# Shaping a minibinder for a SCAN box protein

The target is a SCAN box domain-containing protein from Holothuria leucospilota: MTINCVPEDRWVHWLVPQLCGKAQEAYNRLALEDLQDYQKVKSAILEKYQLDADAYRMKFRSSKRREGQTYKEWITHIGDMFDKWMKTSGVNNVCSEMRDVLILEHAFNMLPQDLSIKLRESNPPTAKILADRADDYEVASLAIKGKFHGSQSRSLDLVHADEI

We start from this 83-residue minibinder: GMSLKELFPRILRVVAEFIFGEGDDDDPPLSMSEVEEILKHLDELYEIAKSKGSDSKPKFKKTFEKLLESAPPNLRKRLIEAV

Predicted structure:
Amino acid sequence: MTINCVPEDRWVHWLVPQLCGKAQEAYNRLALEDLQDYQKVKSAILEKYQLDADAYRMKFRSSKRREGQTYKEWITHIGDMFDKWMKTSGVNNVCSEMRDVLILEHAFNMLPQDLSIKLRESNPPTAKILADRADDYEVASLAIKGKFHGSQSRSLDLVHADEI
Amino acid sequence: GMSLKELFPRILRVVAEFIFGEGDDDDPPLSMSEVEEILKHLDELYEIAKSKGSDSKPKFKKTFEKLLESAPPNLRKRLIEAV
């Protein structure tokens, strides 16, 4: 028996389907004769896209890295939400540099303050590099909390130097 | 054959079902930019279908061809099959 025990933010999960469901319900209420009423169908289409854009925007803006989620997984997730938000809002031309600037800004705002400050100092050029560094800091932080090492403390510096 | 007043609702249904339907699993959703362009052409097709001019069929055909050019491949295929 397979049990899905991984919890997600139920409010975001419920809110997004509910928004899409309202647009679908408006379309479903149209009778066959109403499907010949172009203005009603057009209005339903436009409402769907406004609701979808709002939903993806809220998912992007509210997403935090969950316990057990790597920063790589989280950055991929918020990138997907950003891309869907742009697509449903009609933004066609988001080059990779612009995308990274915007994803990085959100990621820095949602990171724990100490981690955010540390990662800003290193000036990661891409969201992927930010995620790699954040995961490396988490591994090193757990090792320090577990016990104090009197030896060299250069493991984080070596990893970050390799990824430039 | 089929009048423009009968043909336009068929075209509209295909577009609406593509946007709202559960469709194929692999169909990428339309971007809002694609939707805006499709609606521009649907606006024109709607007005042509309402008109009573004798030159409506050539205008409709020309505008439908523009709609096909605006549509991604999976929607284009469904539009061609419907007419």

Every structure and outcome here comes from computation, and none from experiment.

The site is mostly helical. The binder's first helix lays F8, L12, I19 and F20 along a target surface that includes Y38, V41, I45 and K48. From its second helix, L39, L42, D43 and Y46 gather around the target's Y38, while M32 and S33 reach the target's stretch from K87 to N92. A loop rich in acidic residues joins these two binder helices.

## Trial 1: E22G

We begin in the binder's loop with E22G, and the modelled interaction gets stronger. Neither glutamate nor glycine makes a lasting contact with the target, so the contacts don't explain the gain. Glycine may let the loop bend more easily, or shedding a negative charge may help. E22G is carried forward in the running best.

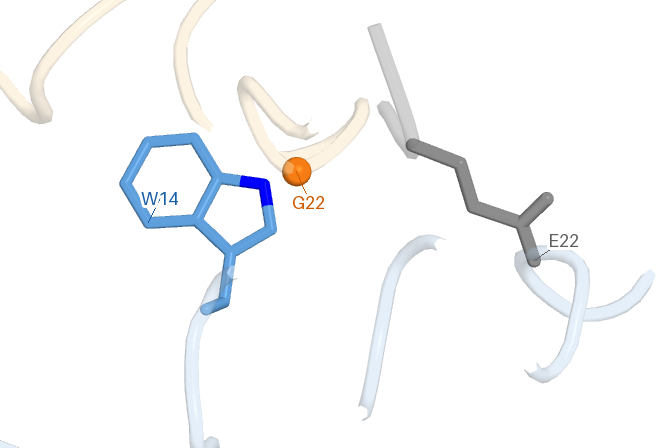
E22G near the target's W14, with the old binder laid onto the new pose, the old side chain in gray, the new residue in orange and the target's residues in blue. The close-ups each come from a single predicted structure, whose polar contacts are dashed; the discussion ignores those that don't recur across predictions.

## Trial 2: L39F

L39F, in the binder's second helix, leaves predicted binding about the same. Leucine rests against the target's K42 and L46 and makes a backbone hydrogen bond to its Y38. Phenylalanine lies against all three and the target's I45, but that bond goes, as does binder D43's packing against Y38. The gains and losses may cancel, and we keep leucine.

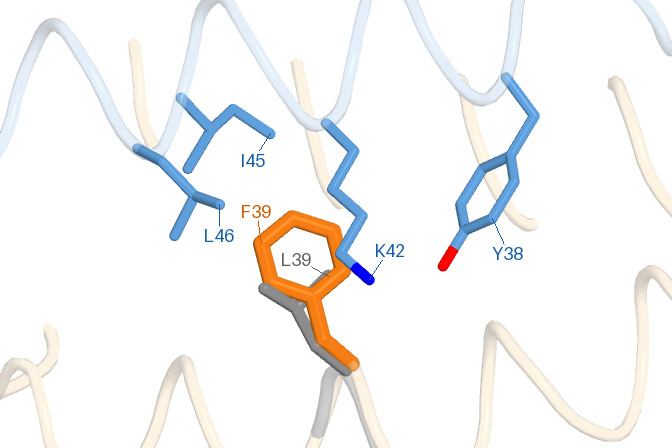
L39F among the target's Y38, K42, I45 and L46.

## Trial 3: D43V

With D43V, one turn along, the binder is predicted to bind far more weakly. Aspartate hydrogen-bonds to the target's Y38 and forms a salt bridge with its K42. Valine's side chain can do neither, and the variant cannot be placed reliably on the target. Those polar links look like an anchor, and aspartate stays.

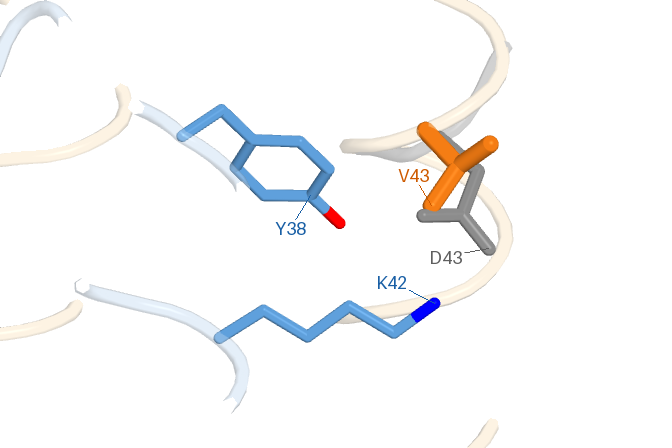
D43V beside the target's Y38 and K42, with the variant laid onto the earlier pose.

## Trial 4: F20K

The substitution F20K, in the binder's first helix, weakens the modelled interaction. The ring covers the target's Y27, A44, I45 and K48, whereas lysine only grazes K48. Binder I19 picks up the target's Y49, apparently too little compensation. We probably pay for losing nonpolar contact and bringing like charges together.

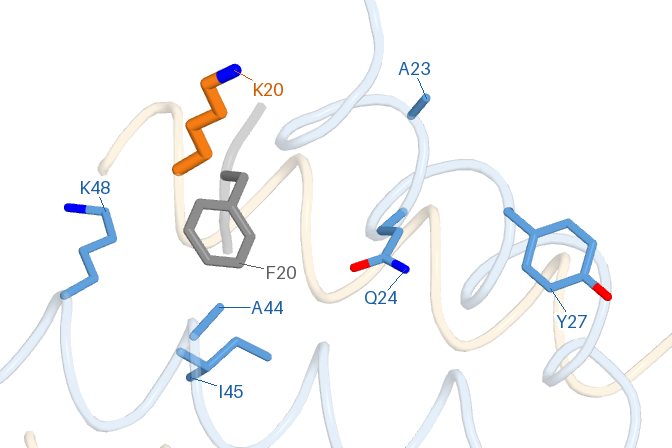
F20K with the target's Y27, A44, I45 and K48 among its neighbours.

## Trial 5: F20L+G23I

Pairing F20L with the loop substitution G23I makes little difference to predicted binding. Leucine still meets the target's A44, I45 and K48, though not Y27, and isoleucine finds no regular partner. The binder shifts, with its D27 and P28 engaging the target's K87 while other contacts lapse. Position 20 may accept a smaller nonpolar group, but the pairing blurs that inference. Neither substitution is kept.

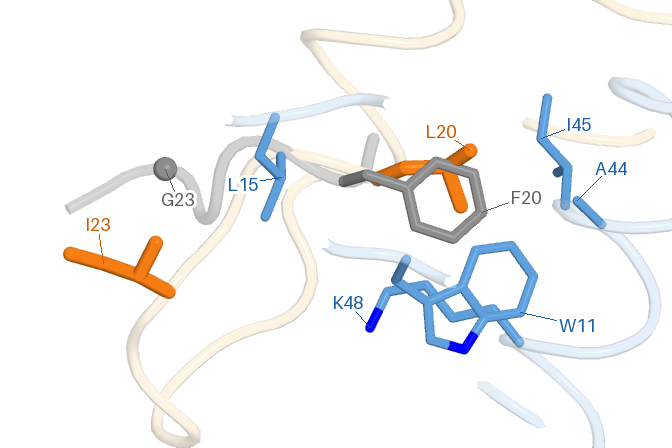
F20L+G23I with the target's W11, L15, A44, I45 and K48, the old binder laid onto the new pose.

## Trial 6: S33L

Next comes S33L, early in the binder's second helix, and this design is predicted to bind more weakly. Serine hydrogen-bonds to the target's N92; leucine has no hydroxyl and holds on to nothing. The pose moves, breaking binder P29's backbone bond to target K87 and binder M32's contact with target T88. A small polar residue seems to help seat this region.

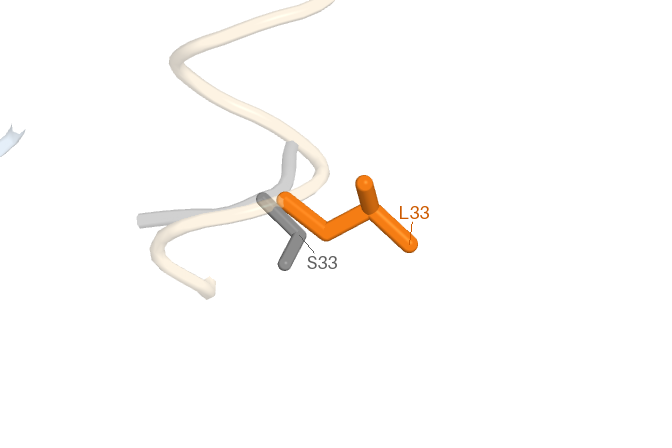
S33L, with the old binder laid onto the new pose and no target residue near enough to draw.

## Trial 7: I19Q

The modelled interaction gets much weaker with I19Q, in the binder's first helix. Isoleucine sits against the target's I45 and K48, and with glutamine no dependable binding arrangement emerges. Remember that most of a lysine side chain is hydrocarbon, so these two target residues can offer a greasy surface that probably suits an amide poorly.

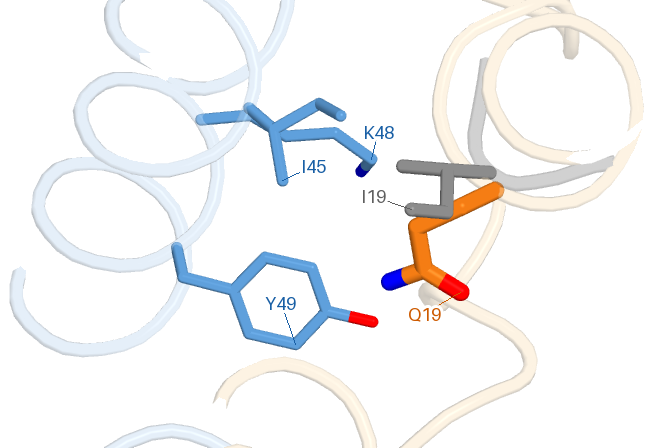
I19Q near the target's I45, K48 and Y49, with the variant laid onto the earlier pose.

## Trial 8: L30I+L42Y

A binder carrying L30I+L42Y is predicted to bind much more weakly. In the running best, loop residue L30 makes a backbone hydrogen bond to the target's Y49, and L42, in the second helix, leans on the target's Y38. The variant's placement is uncertain. Branching near the backbone could disturb the loop, or tyrosine could crowd Y38; this trial cannot separate the two.

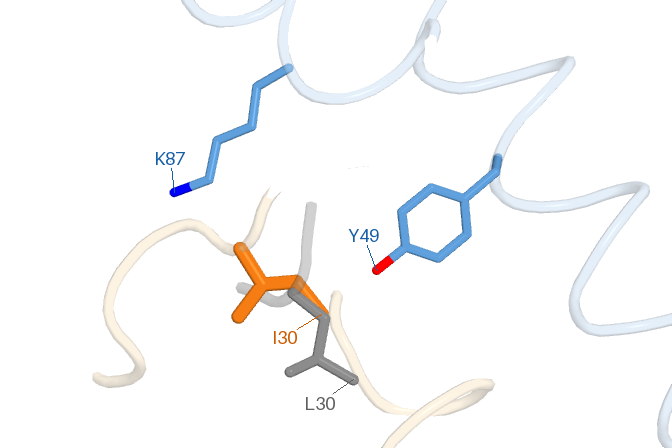
L30I near the target's Y49 and K87, with the variant laid onto the earlier pose.

## Trial 9: I19Y

Back in the first helix, I19Y makes the modelled interaction far weaker. Tyrosine keeps the contact with the target's I45 but trades packing against its K48 for a backbone hydrogen bond. Binder P29 gains the target's K84 and T88, while binder M32 loses T88. Taken with I19Q, this suggests that position 19 prefers a compact, wholly nonpolar side chain.

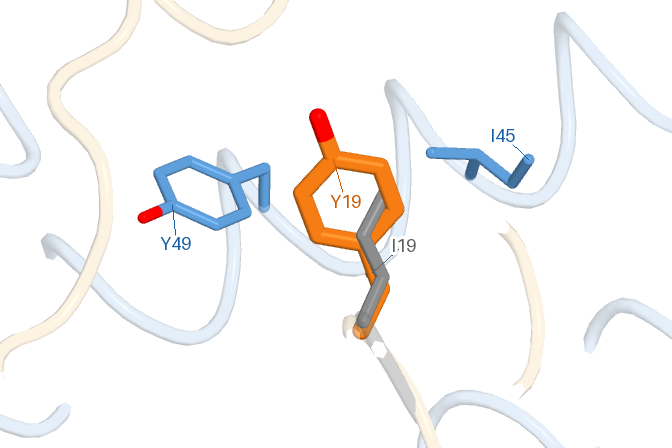
I19Y beside the target's I45 and Y49, with the old binder laid onto the new pose.

## Trial 10: S31G

With S31G, at the end of its loop, the binder is predicted to bind more tightly. Serine rests on the target's K87, while glycine merely brushes K87 and the target's Y49, so direct contact offers little explanation. Perhaps glycine eases the turn into the second helix. S31G joins E22G in the running best.

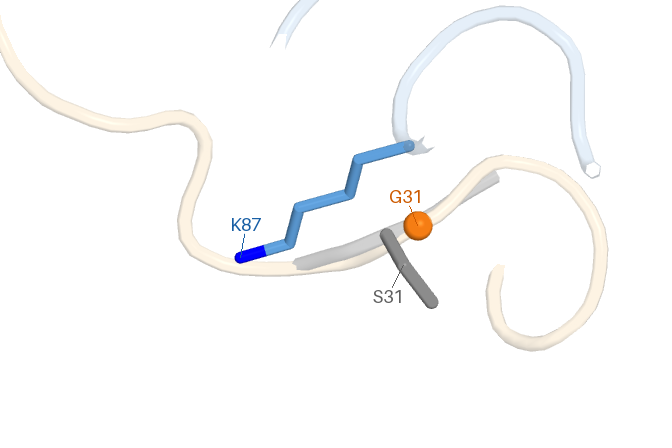
S31G next to the target's K87.

## Trial 11: M32Q

Next door, M32Q greatly weakens the modelled interaction. The binder's methionine nestles among the target's Y49, T88, S89 and G90, and its backbone hydrogen-bonds to that of target K87. Glutamine sustains none of this, and the binder moves, its L30 now lying against Y49. The two side chains have similar reach, so methionine's nonpolar character is probably what matters.

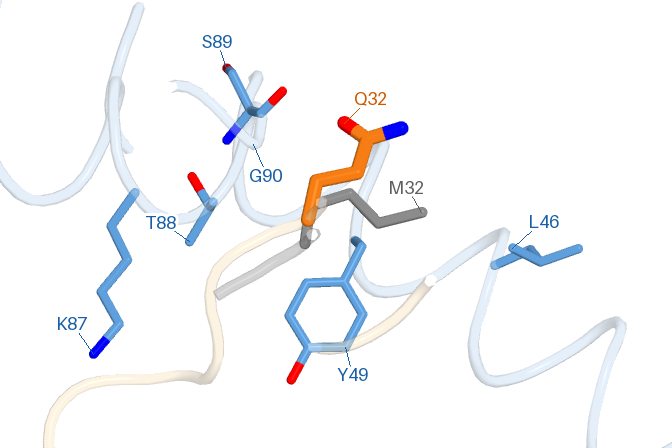
M32Q among the target's L46, Y49, K87, T88, S89 and G90.

## Trial 12: D26Q

Predicted binding holds steady with D26Q. Aspartate and glutamate alike only skim the target's Y56 from the binder's loop, so the charge here appears to matter little. The running best is unchanged.

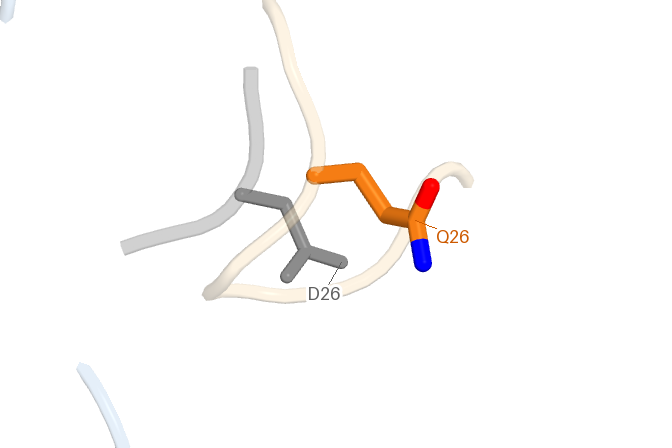
D26Q, with no target residue close enough to draw.

## Trial 13: L30F

Now we take L30F, in the binder's loop, and the modelled interaction gets far weaker. Leucine's link to the target's Y49 is a backbone hydrogen bond, which phenylalanine could in principle also make, yet the variant finds no convincing position. The ring may not fit the loop shape that presents this bond.

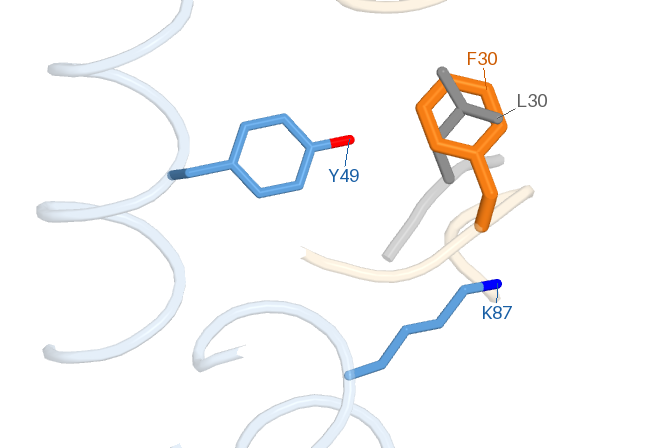
L30F near the target's Y49 and K87, with the variant laid onto the earlier pose.

## Trial 14: D43P

The D43P variant is predicted to bind far more weakly. As with valine, we remove the carboxylate that engages the target's Y38 and K42, and no trustworthy pose results. Proline may also distort the binder's second helix, but the missing acidic group is the explanation that fits both substitutions.

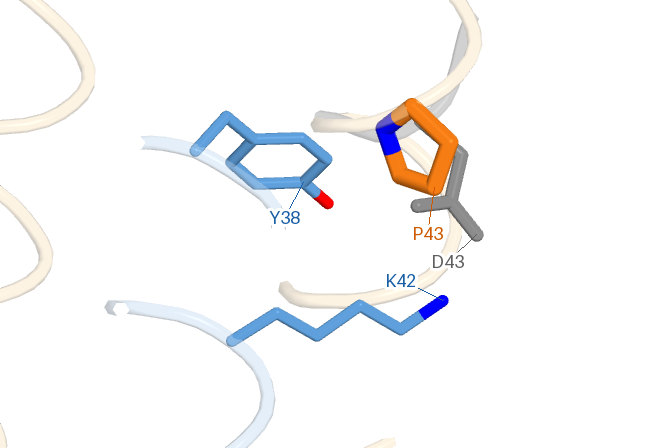
D43P beside the target's Y38 and K42, with the variant laid onto the earlier pose.

## Trial 15: P29E+Y46L

Together, P29E and Y46L leave the modelled interaction about as strong as before. Either residue at loop position 29 makes only glancing contact with the target's K87. In the second helix, leucine retains the target's Y38 but gives up tyrosine's packing and hydrogen bond with target L35. Binder P9 also loses target E33. These outlying contacts seem dispensable in this pairing, which is not carried forward.

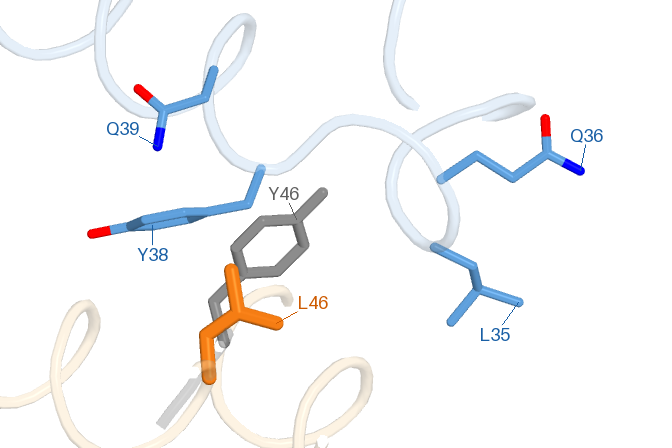
Y46L with the target's L35, Q36, Y38 and Q39.

## Trial 16: D24L+K59R

When the binder takes D24L+K59R, the modelled interaction gets stronger. In the loop, aspartate has no stable partner, but leucine settles against the target's D52, A55 and Y56, adding a backbone hydrogen bond to Y56. Removing a negative charge near D52 may also help. Binder position 59, in the third helix, makes no lasting target contact before or after. The contacts point toward leucine, but neither substitution is tested alone, so the gain belongs to the pair. Both enter the running best.

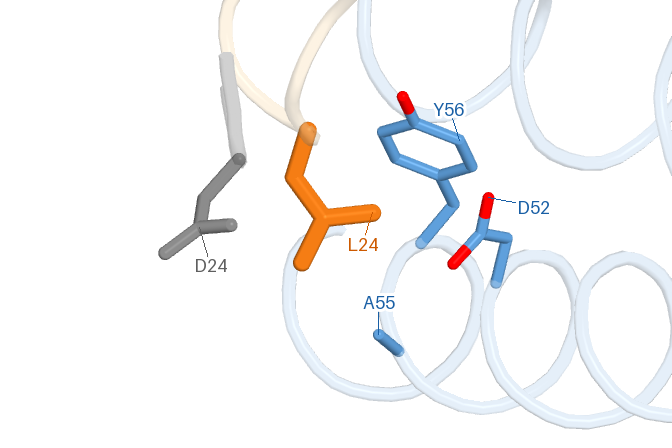
D24L with the target's D52, A55 and Y56, the old binder laid onto the new pose.

## Trial 17: E17R

Reversing a charge in the binder's first helix with E17R has little effect on predicted binding. Glutamate has no consistent target contact, and arginine just reaches the target's W14 and L15. A salt bridge appears between binder D25 and target K59, but such pairs often add little when exposed to water. We keep glutamate.

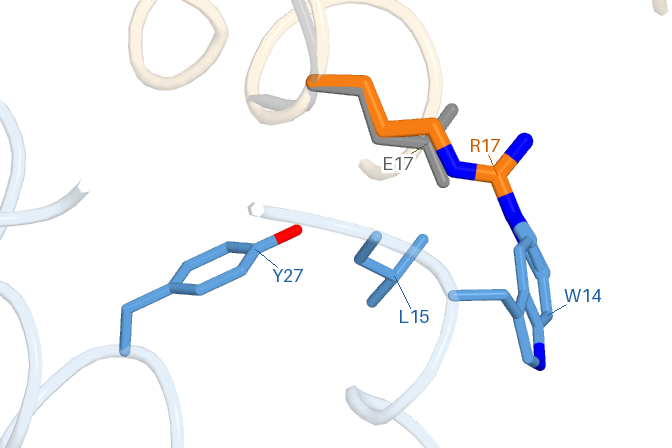
E17R near the target's W14, L15 and Y27, with the old binder laid onto the new pose.

## The overall best: E22G+D24L+S31G+K59R

Here is the best design: GMSLKELFPRILRVVAEFIFGGGLDDDPPLGMSEVEEILKHLDELYEIAKSKGSDSKPRFKKTFEKLLESAPPNLRKRLIEAV

It is predicted to bind far more tightly than the start, and its interface is modelled with confidence. Notice that three of its four substitutions lie in one loop, while the first two helices keep their sequence.

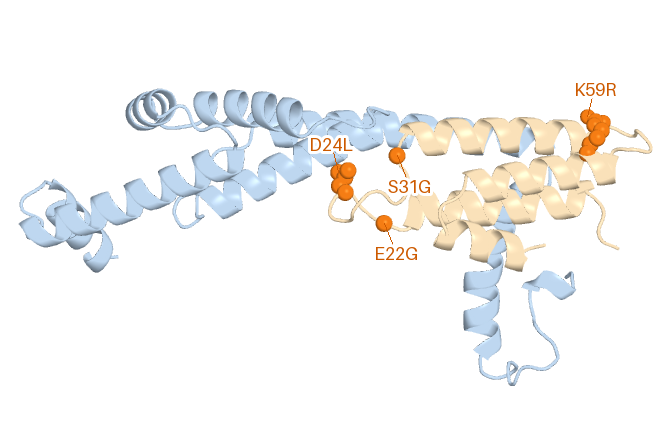
The whole final complex, with the target pale blue, the binder pale orange and the side chains that differ from the start as orange spheres.

## What this target wants from a binder

The predictions favor nonpolar side chains at the heart of the interface: a compact isoleucine at binder position 19 and phenylalanine, or possibly leucine, at 20, both against the target's I45 and K48. They also favor methionine at binder position 32, between the target's Y49 and its T88 to G90 stretch. Binder position 39 accepts leucine or phenylalanine.

Polar anchors complete the modelled grip, with binder D43 meeting the target's Y38 and K42, and binder S33 meeting its N92. In the binder's loop, the predictions favor glycine at 22 and 31 and a retained leucine at 30. Leucine at 24, reaching the target's Y56, is favored too, though seen only alongside K59R.

On this computed evidence, avoid glutamine or tyrosine at binder position 19, lysine at 20, an aromatic ring at 30, a polar amide at 32, and nonpolar replacements at 33 and 43. The room for predicted improvement appears to lie mainly in the loop, with the helical contacts left in place.